User: An arginine sits amid a mostly hydrophobic helical surface on dTMP kinase from Methanocella. What suits a minibinder to this site?

Target sequence: MRFIVIDGLDGSGKDTQARLLKEYLAKSGNHIVIRAHPAQDNCLGRISKKALMSHGQLMRMVATLFYGFDVIRSILLYCKGDNTVIFVRYIMASAYLPRPIIKPVYAIVSRVLPTSDEMFFLDVAPEEALRRVKARGEAEEMFETLPHMEKVRGRALLITKGWKVIDGNGPPEQVFQRILDGLQR

Starting binder: MSRRQRRMKFLVRITIAALKAVKDVVEAILKHDRENGHHGDDDTSEDLEELLADVEEELEEFEELERALDE

Here is the predicted structure of the unmutated complex.
Amino acid sequence: MRFIVIDGLDGSGKDTQARLLKEYLAKSGNHIVIRAHPAQDNCLGRISKKALMSHGQLMRMVATLFYGFDVIRSILLYCKGDNTVIFVRYIMASAYLPRPIIKPVYAIVSRVLPTSDEMFFLDVAPEEALRRVKARGEAEEMFETLPHMEKVRGRALLITKGWKVIDGNGPPEQVFQRILDGLQR
Amino acid sequence: MSRRQRRMKFLVRITIAALKAVKDVVEAILKHDRENGHHGDDDTSEDLEELLADVEEELEEFEELERALDE
């Protein structure tokens, strides 16, 4: 079982890079599973996403809790056997928590949940990430403003120990090459 | 039992406990609403009933995973 993580803020190119990585790895005949969280193929992920689209601190807590349930479900169902598993959005979601508890929660979560040497954080300038999000034309998800993205990026950088931080700016193929250079094999 | 298997067992058990707590809270809210004379065409009541059904479905799935890990 091979466990790869691609994480980063909204608009960082996570989904594009995961698709490229799946296509690349599939050439060797491996069975590749992508789990993008919150996943929409189960109730836990759907509840989490629905709560993220709501306002208020209570809804943010519900979203976080059910996001965690969805992630655990993915671990239990897919992180087994001879699978190569690519998670999109994983424990870096801790950066969305209130600042005083980010590091303690991350320390607990990273000890309890599986990690690997192939965990990538796509670091994109907040202005560029916001431009990419708005270009997609999707409904505004919770807190998609420039000050908010700047704040969450700063918080995410506090918990990147053990992650391969990838410059996510520029054309997708250049970013993908940087990810390939960080793979273990 | 391997370290990985112990971790998976721990994760499934804490998830079951958390989902049961959510279920108990939702049931208590629904009971309170019924005792105060609200009728069942309230949008909030229907949303909570739907959430309860979803939580019960996921509890069953996790309980099956727990049993599989015990074997």

Reply: That arginine is the target's R73, and the starting binder has no reliably predicted pose on the protein. All structures and binding effects here are computed, with no experimental measurements behind them. Each trial is compared with the baseline, the best design so far.

User: What does E61D do in the binder's second helix?

Reply: E61 has no dependable contacts, since the starting pose is uncertain. Predicted binding is reduced. The shorter D61 also leaves the pose unresolved, so contacts cannot explain the drop, and the edit is discarded.

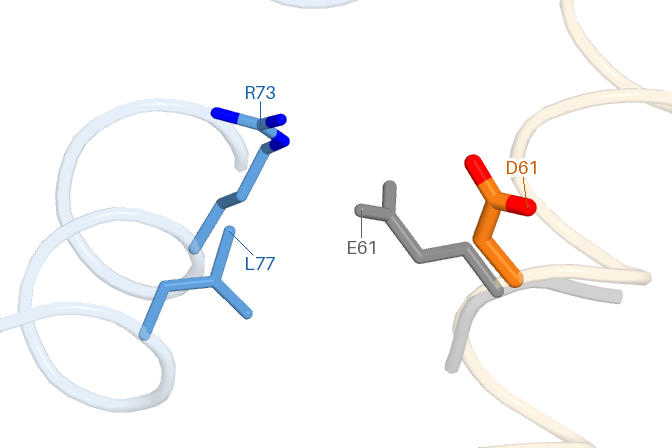
E61D near target R73 and L77, with the old side chain gray, the new one orange and target residues blue. Only one of the repeated predictions is pictured each time, with dashes for its possible hydrogen bonds; the text goes by what most predictions agree on, which may be fewer bonds.

User: What about R4L/E57I, one edit in each helix?

Reply: Neither charged residue has an established partner in the baseline. Predicted binding is essentially unchanged. Neither L4 nor I57 keeps a consistent contact with the target, so the added hydrophobic surface seems to go unused. The baseline stays.

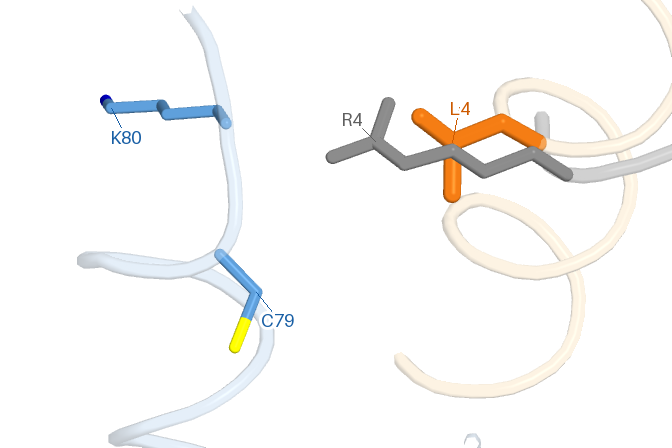
R4L near target C79 and K80.

User: How does L11V/F62M fare?

Reply: L11 in the first helix and F62 in the second likewise lack reliable contacts. Predicted affinity decreases. The pose remains uncertain, neither edit can be singled out, and the pair is dropped.

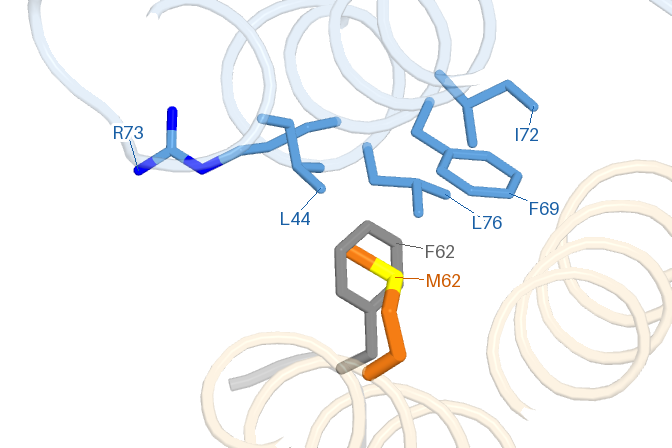
F62M near target L44, F69, I72, R73 and L76.

User: And A18G/F62M?

Reply: A18, in the first helix, has no defined partner, and neither does F62. This pair is superior by the score and becomes the baseline. The binder now has a credible pose, with G18 grazing the target's F69 and M62 resting against R73. Smaller or more flexible side chains may let the helices settle closer, but F62M also appears in the previous, inferior pair, and neither edit is tested alone.

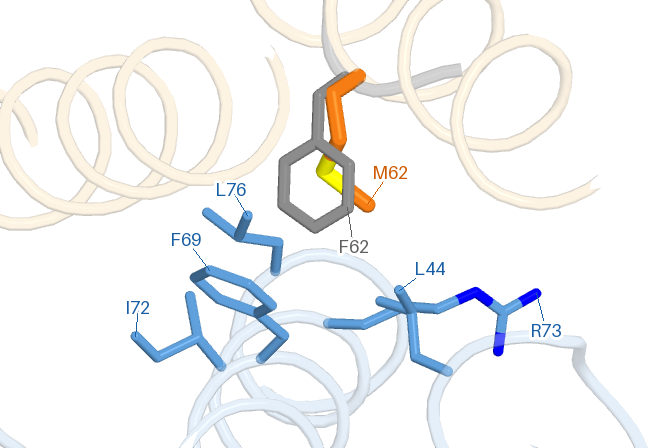
F62M near target L44, F69, I72, R73 and L76.

User: What happens with D54S?

Reply: D54, in the second helix, lies against the target's C43. Predicted affinity is about the same. S54 keeps that contact, suggesting that the negative charge matters little here. The baseline retains D54.

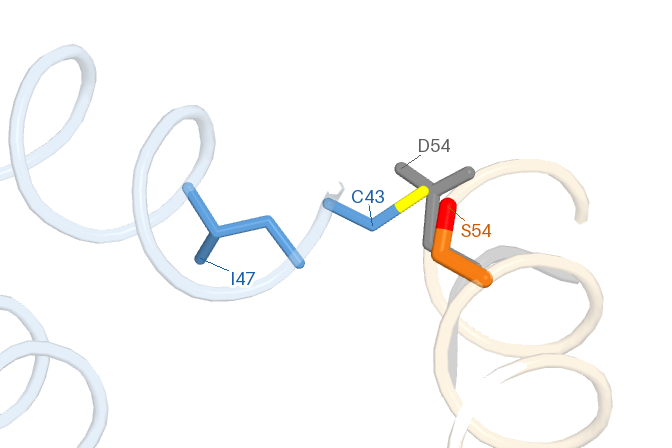
D54S near target C43 and I47.

User: Does L65I make a difference?

Reply: The binder's L65, farther along that helix, packs against the target's L76 and L77. The variant is predicted to bind more tightly and is carried forward. I65 touches the same leucines. Its branch nearer the backbone may fit them better, though the contacts alone do not explain the gain.

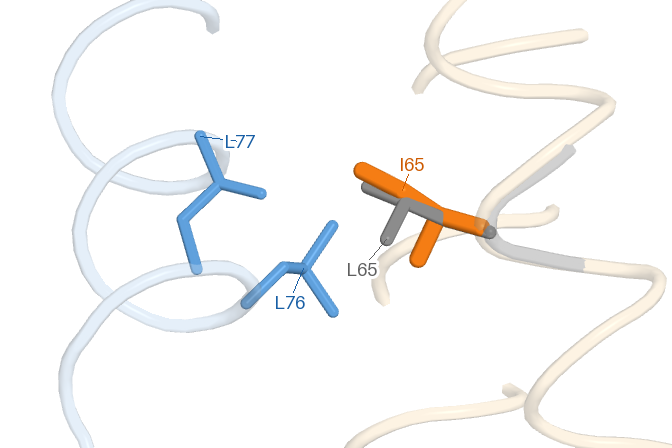
L65I near target L76 and L77.

User: What about M62Q?

Reply: M62 rests against the target's R73. The edit is expected to reduce affinity, so methionine stays. Q62 only brushes R73 and L76. Glutamine is similar in length, but its polar amide probably packs less well along the arginine's hydrocarbon stem.

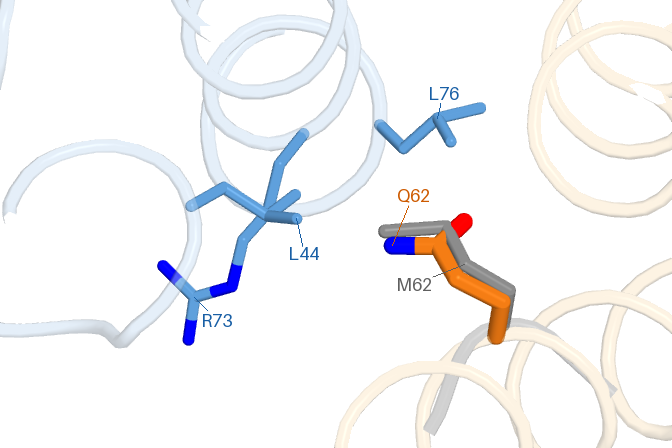
M62Q near target L44, R73 and L76.

User: How does V22R turn out?

Reply: V22, in the first helix, meets the target's F66. Predicted affinity decreases sharply, and the edit is rejected. The binder no longer has a reliable pose. A plausible reason is that arginine brings a charge into a hydrophobic patch, where shedding its water is costly.

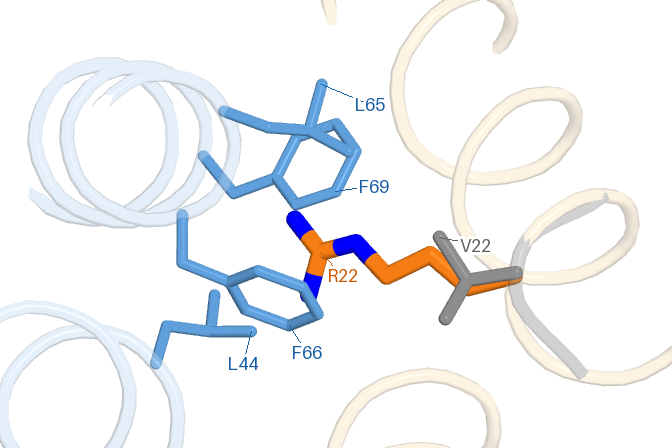
V22R, overlaid on the earlier design's pose, near target L44, L65, F66 and F69.

User: And R4T/L19T, both in the first helix?

Reply: In this baseline, R4 hydrogen-bonds to the backbone of the target's C79 and lies against K80, while L19 packs against F69. The variant is far inferior by the score and is set aside. Its pose is uncertain. Threonine may be too short for the loop contact and too small and polar for the aromatic one, but the two effects cannot be separated.

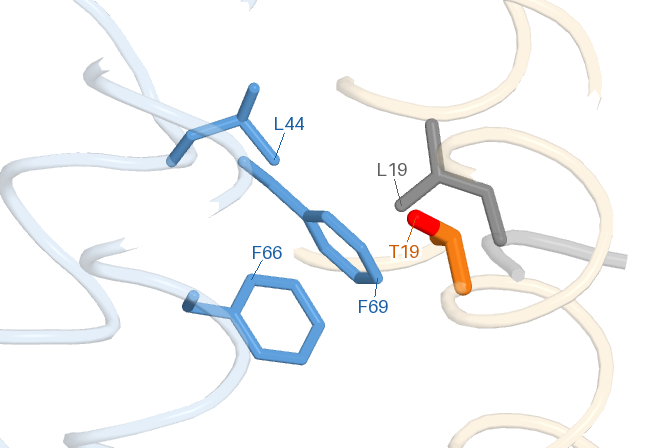
L19T near target L44, F66 and F69.

User: What does I65G do?

Reply: I65 covers the target's L76 and L77. The variant is predicted to bind much more weakly, so I65 remains. No dependable pose emerges. Glycine offers the leucines no side chain and may also loosen the binder's helix.

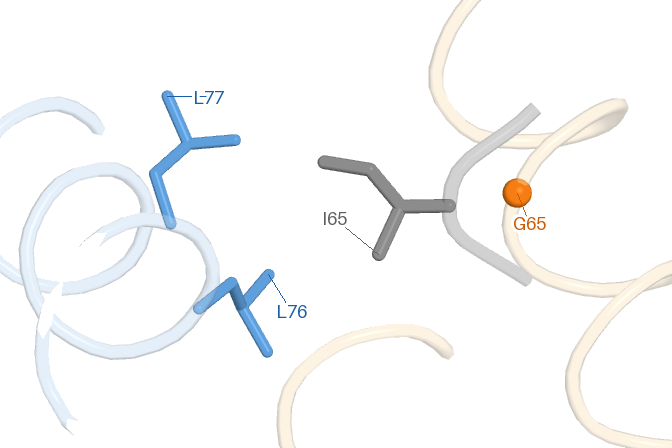
I65G near target L76 and L77.

User: What about V22F?

Reply: V22 still sits against the target's F66. Predicted binding is improved, and this becomes the baseline. F22 keeps the F66 contact, and others appear: the binder's L19 reaches L44, E58 hydrogen-bonds to the C43 backbone, and E61 lies against R73. A large nonpolar ring probably fills this patch better than valine, without arginine's charge, and may help seat both helices.

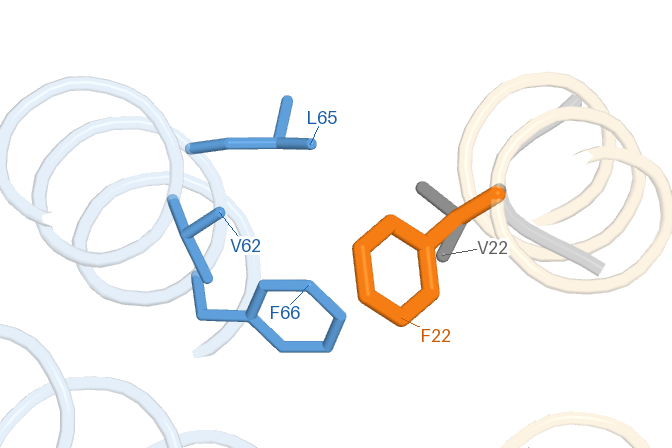
V22F near target V62, L65 and F66.

User: How does D54F compare?

Reply: D54 touches the target's C43. Predicted affinity decreases greatly, and the edit is not kept. F54 contacts both C43 and I47, but the binder's L19 loses L44. Since serine is tolerated here, bulk is a likelier problem than the lost charge: the ring may push the binder out of position.

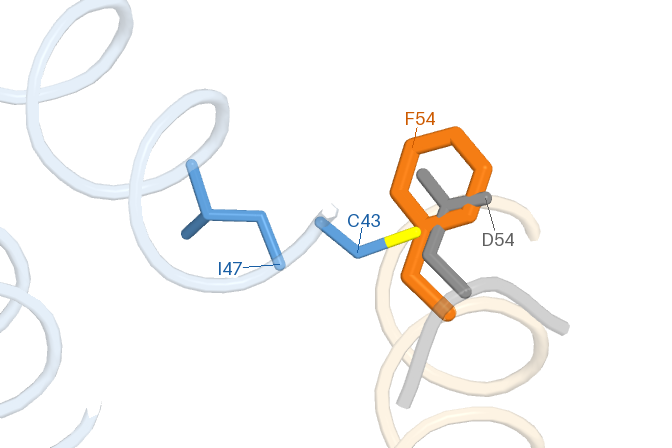
D54F near target C43 and I47.

User: And G18P?

Reply: G18 makes only glancing contact with the target's F69. Predicted binding is strongly reduced, so glycine stays. P18 packs against F69, the binder's I14 gains I72, and D54 forms a salt bridge with R46. However, V55 loses F66, E58 loses its bond to the C43 backbone, and E61 loses R73. Proline cannot donate a helical backbone hydrogen bond, so it may distort the first helix and displace the second.

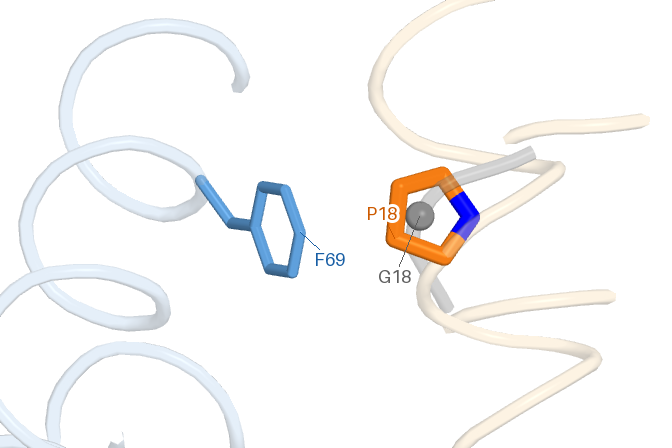
G18P near target F69.

User: What happens with V12A?

Reply: V12, in the first helix, packs against the target's L76. Predicted binding is practically unchanged, and the baseline keeps valine. A12 only skims L76, while the binder's R7 loses its hydrogen bond to the backbone of target V112 and E61 loses R73. The contacts do not explain why these losses cost so little.

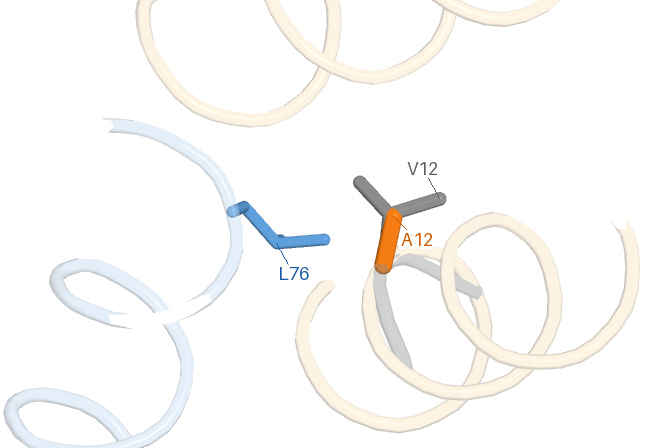
V12A near target L76.

User: What does E58S do?

Reply: E58, in the second helix, hydrogen-bonds to the target's C43 backbone, packs against C43 and L44, and forms a salt bridge with R73. The edit is expected to enhance affinity and is adopted. S58 keeps only the L44 contact, but the binder's D54 now reaches I47 and E57 meets C43. The smaller residue may let the helix lie closer while avoiding a partly buried charge.

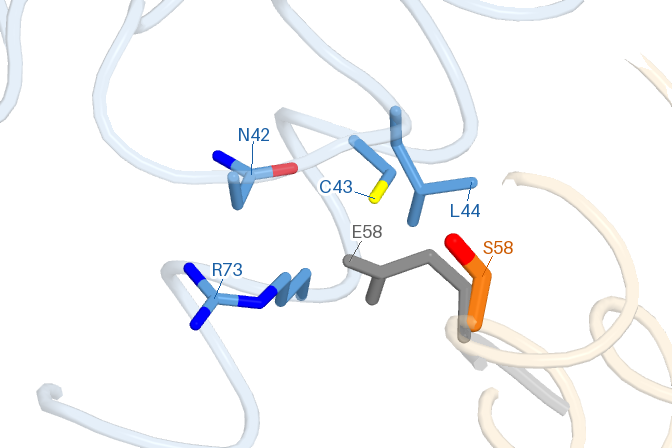
E58S near target N42, C43, L44 and R73.

User: Which design comes out best overall?

Reply: The one carrying A18G/V22F/E58S/F62M/L65I. It is far superior to the start by the score, and its interface is predicted with confidence.

Final binder: MSRRQRRMKFLVRITIAGLKAFKDVVEAILKHDRENGHHGDDDTSEDLEELLADVEESLEEMEEIERALDE

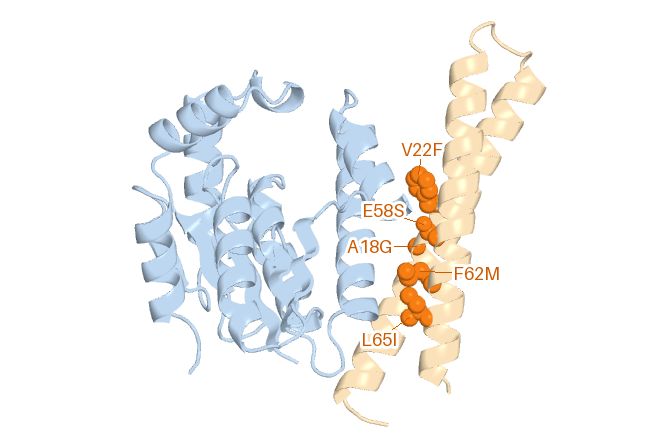
The final complex, with the target pale blue, the binder pale orange and side chains that differ from the start as orange spheres.

User: What does this target want from a binder?

Reply: The predictions favor two helices presenting a mostly hydrophobic face. On the first, an aromatic F22 covers the target's V62 and F66, beside L19 against L44, F66 and F69. The binder's M8, F10, L11, V12 and T15 extend the packing, although position 12 tolerates alanine. R4 and R7 hydrogen-bond to the target's backbone at C79 and V112, but their individual value is not established.

On the second helix, the predictions favor isoleucine at 65 against the target's L76 and L77, a small serine at 58 against L44, and aspartate or serine at 54 beside C43. The target's R73 is met by the binder's nonpolar M62 and by a salt bridge from E61.

They disfavor arginine at binder position 22, proline at the glycine in position 18, a bulky ring at 54, glutamine at 62, glycine at 65, and threonines at 4 and 19 together. An extra contact or salt bridge does not by itself raise predicted affinity, and the fit of both helices appears to matter more.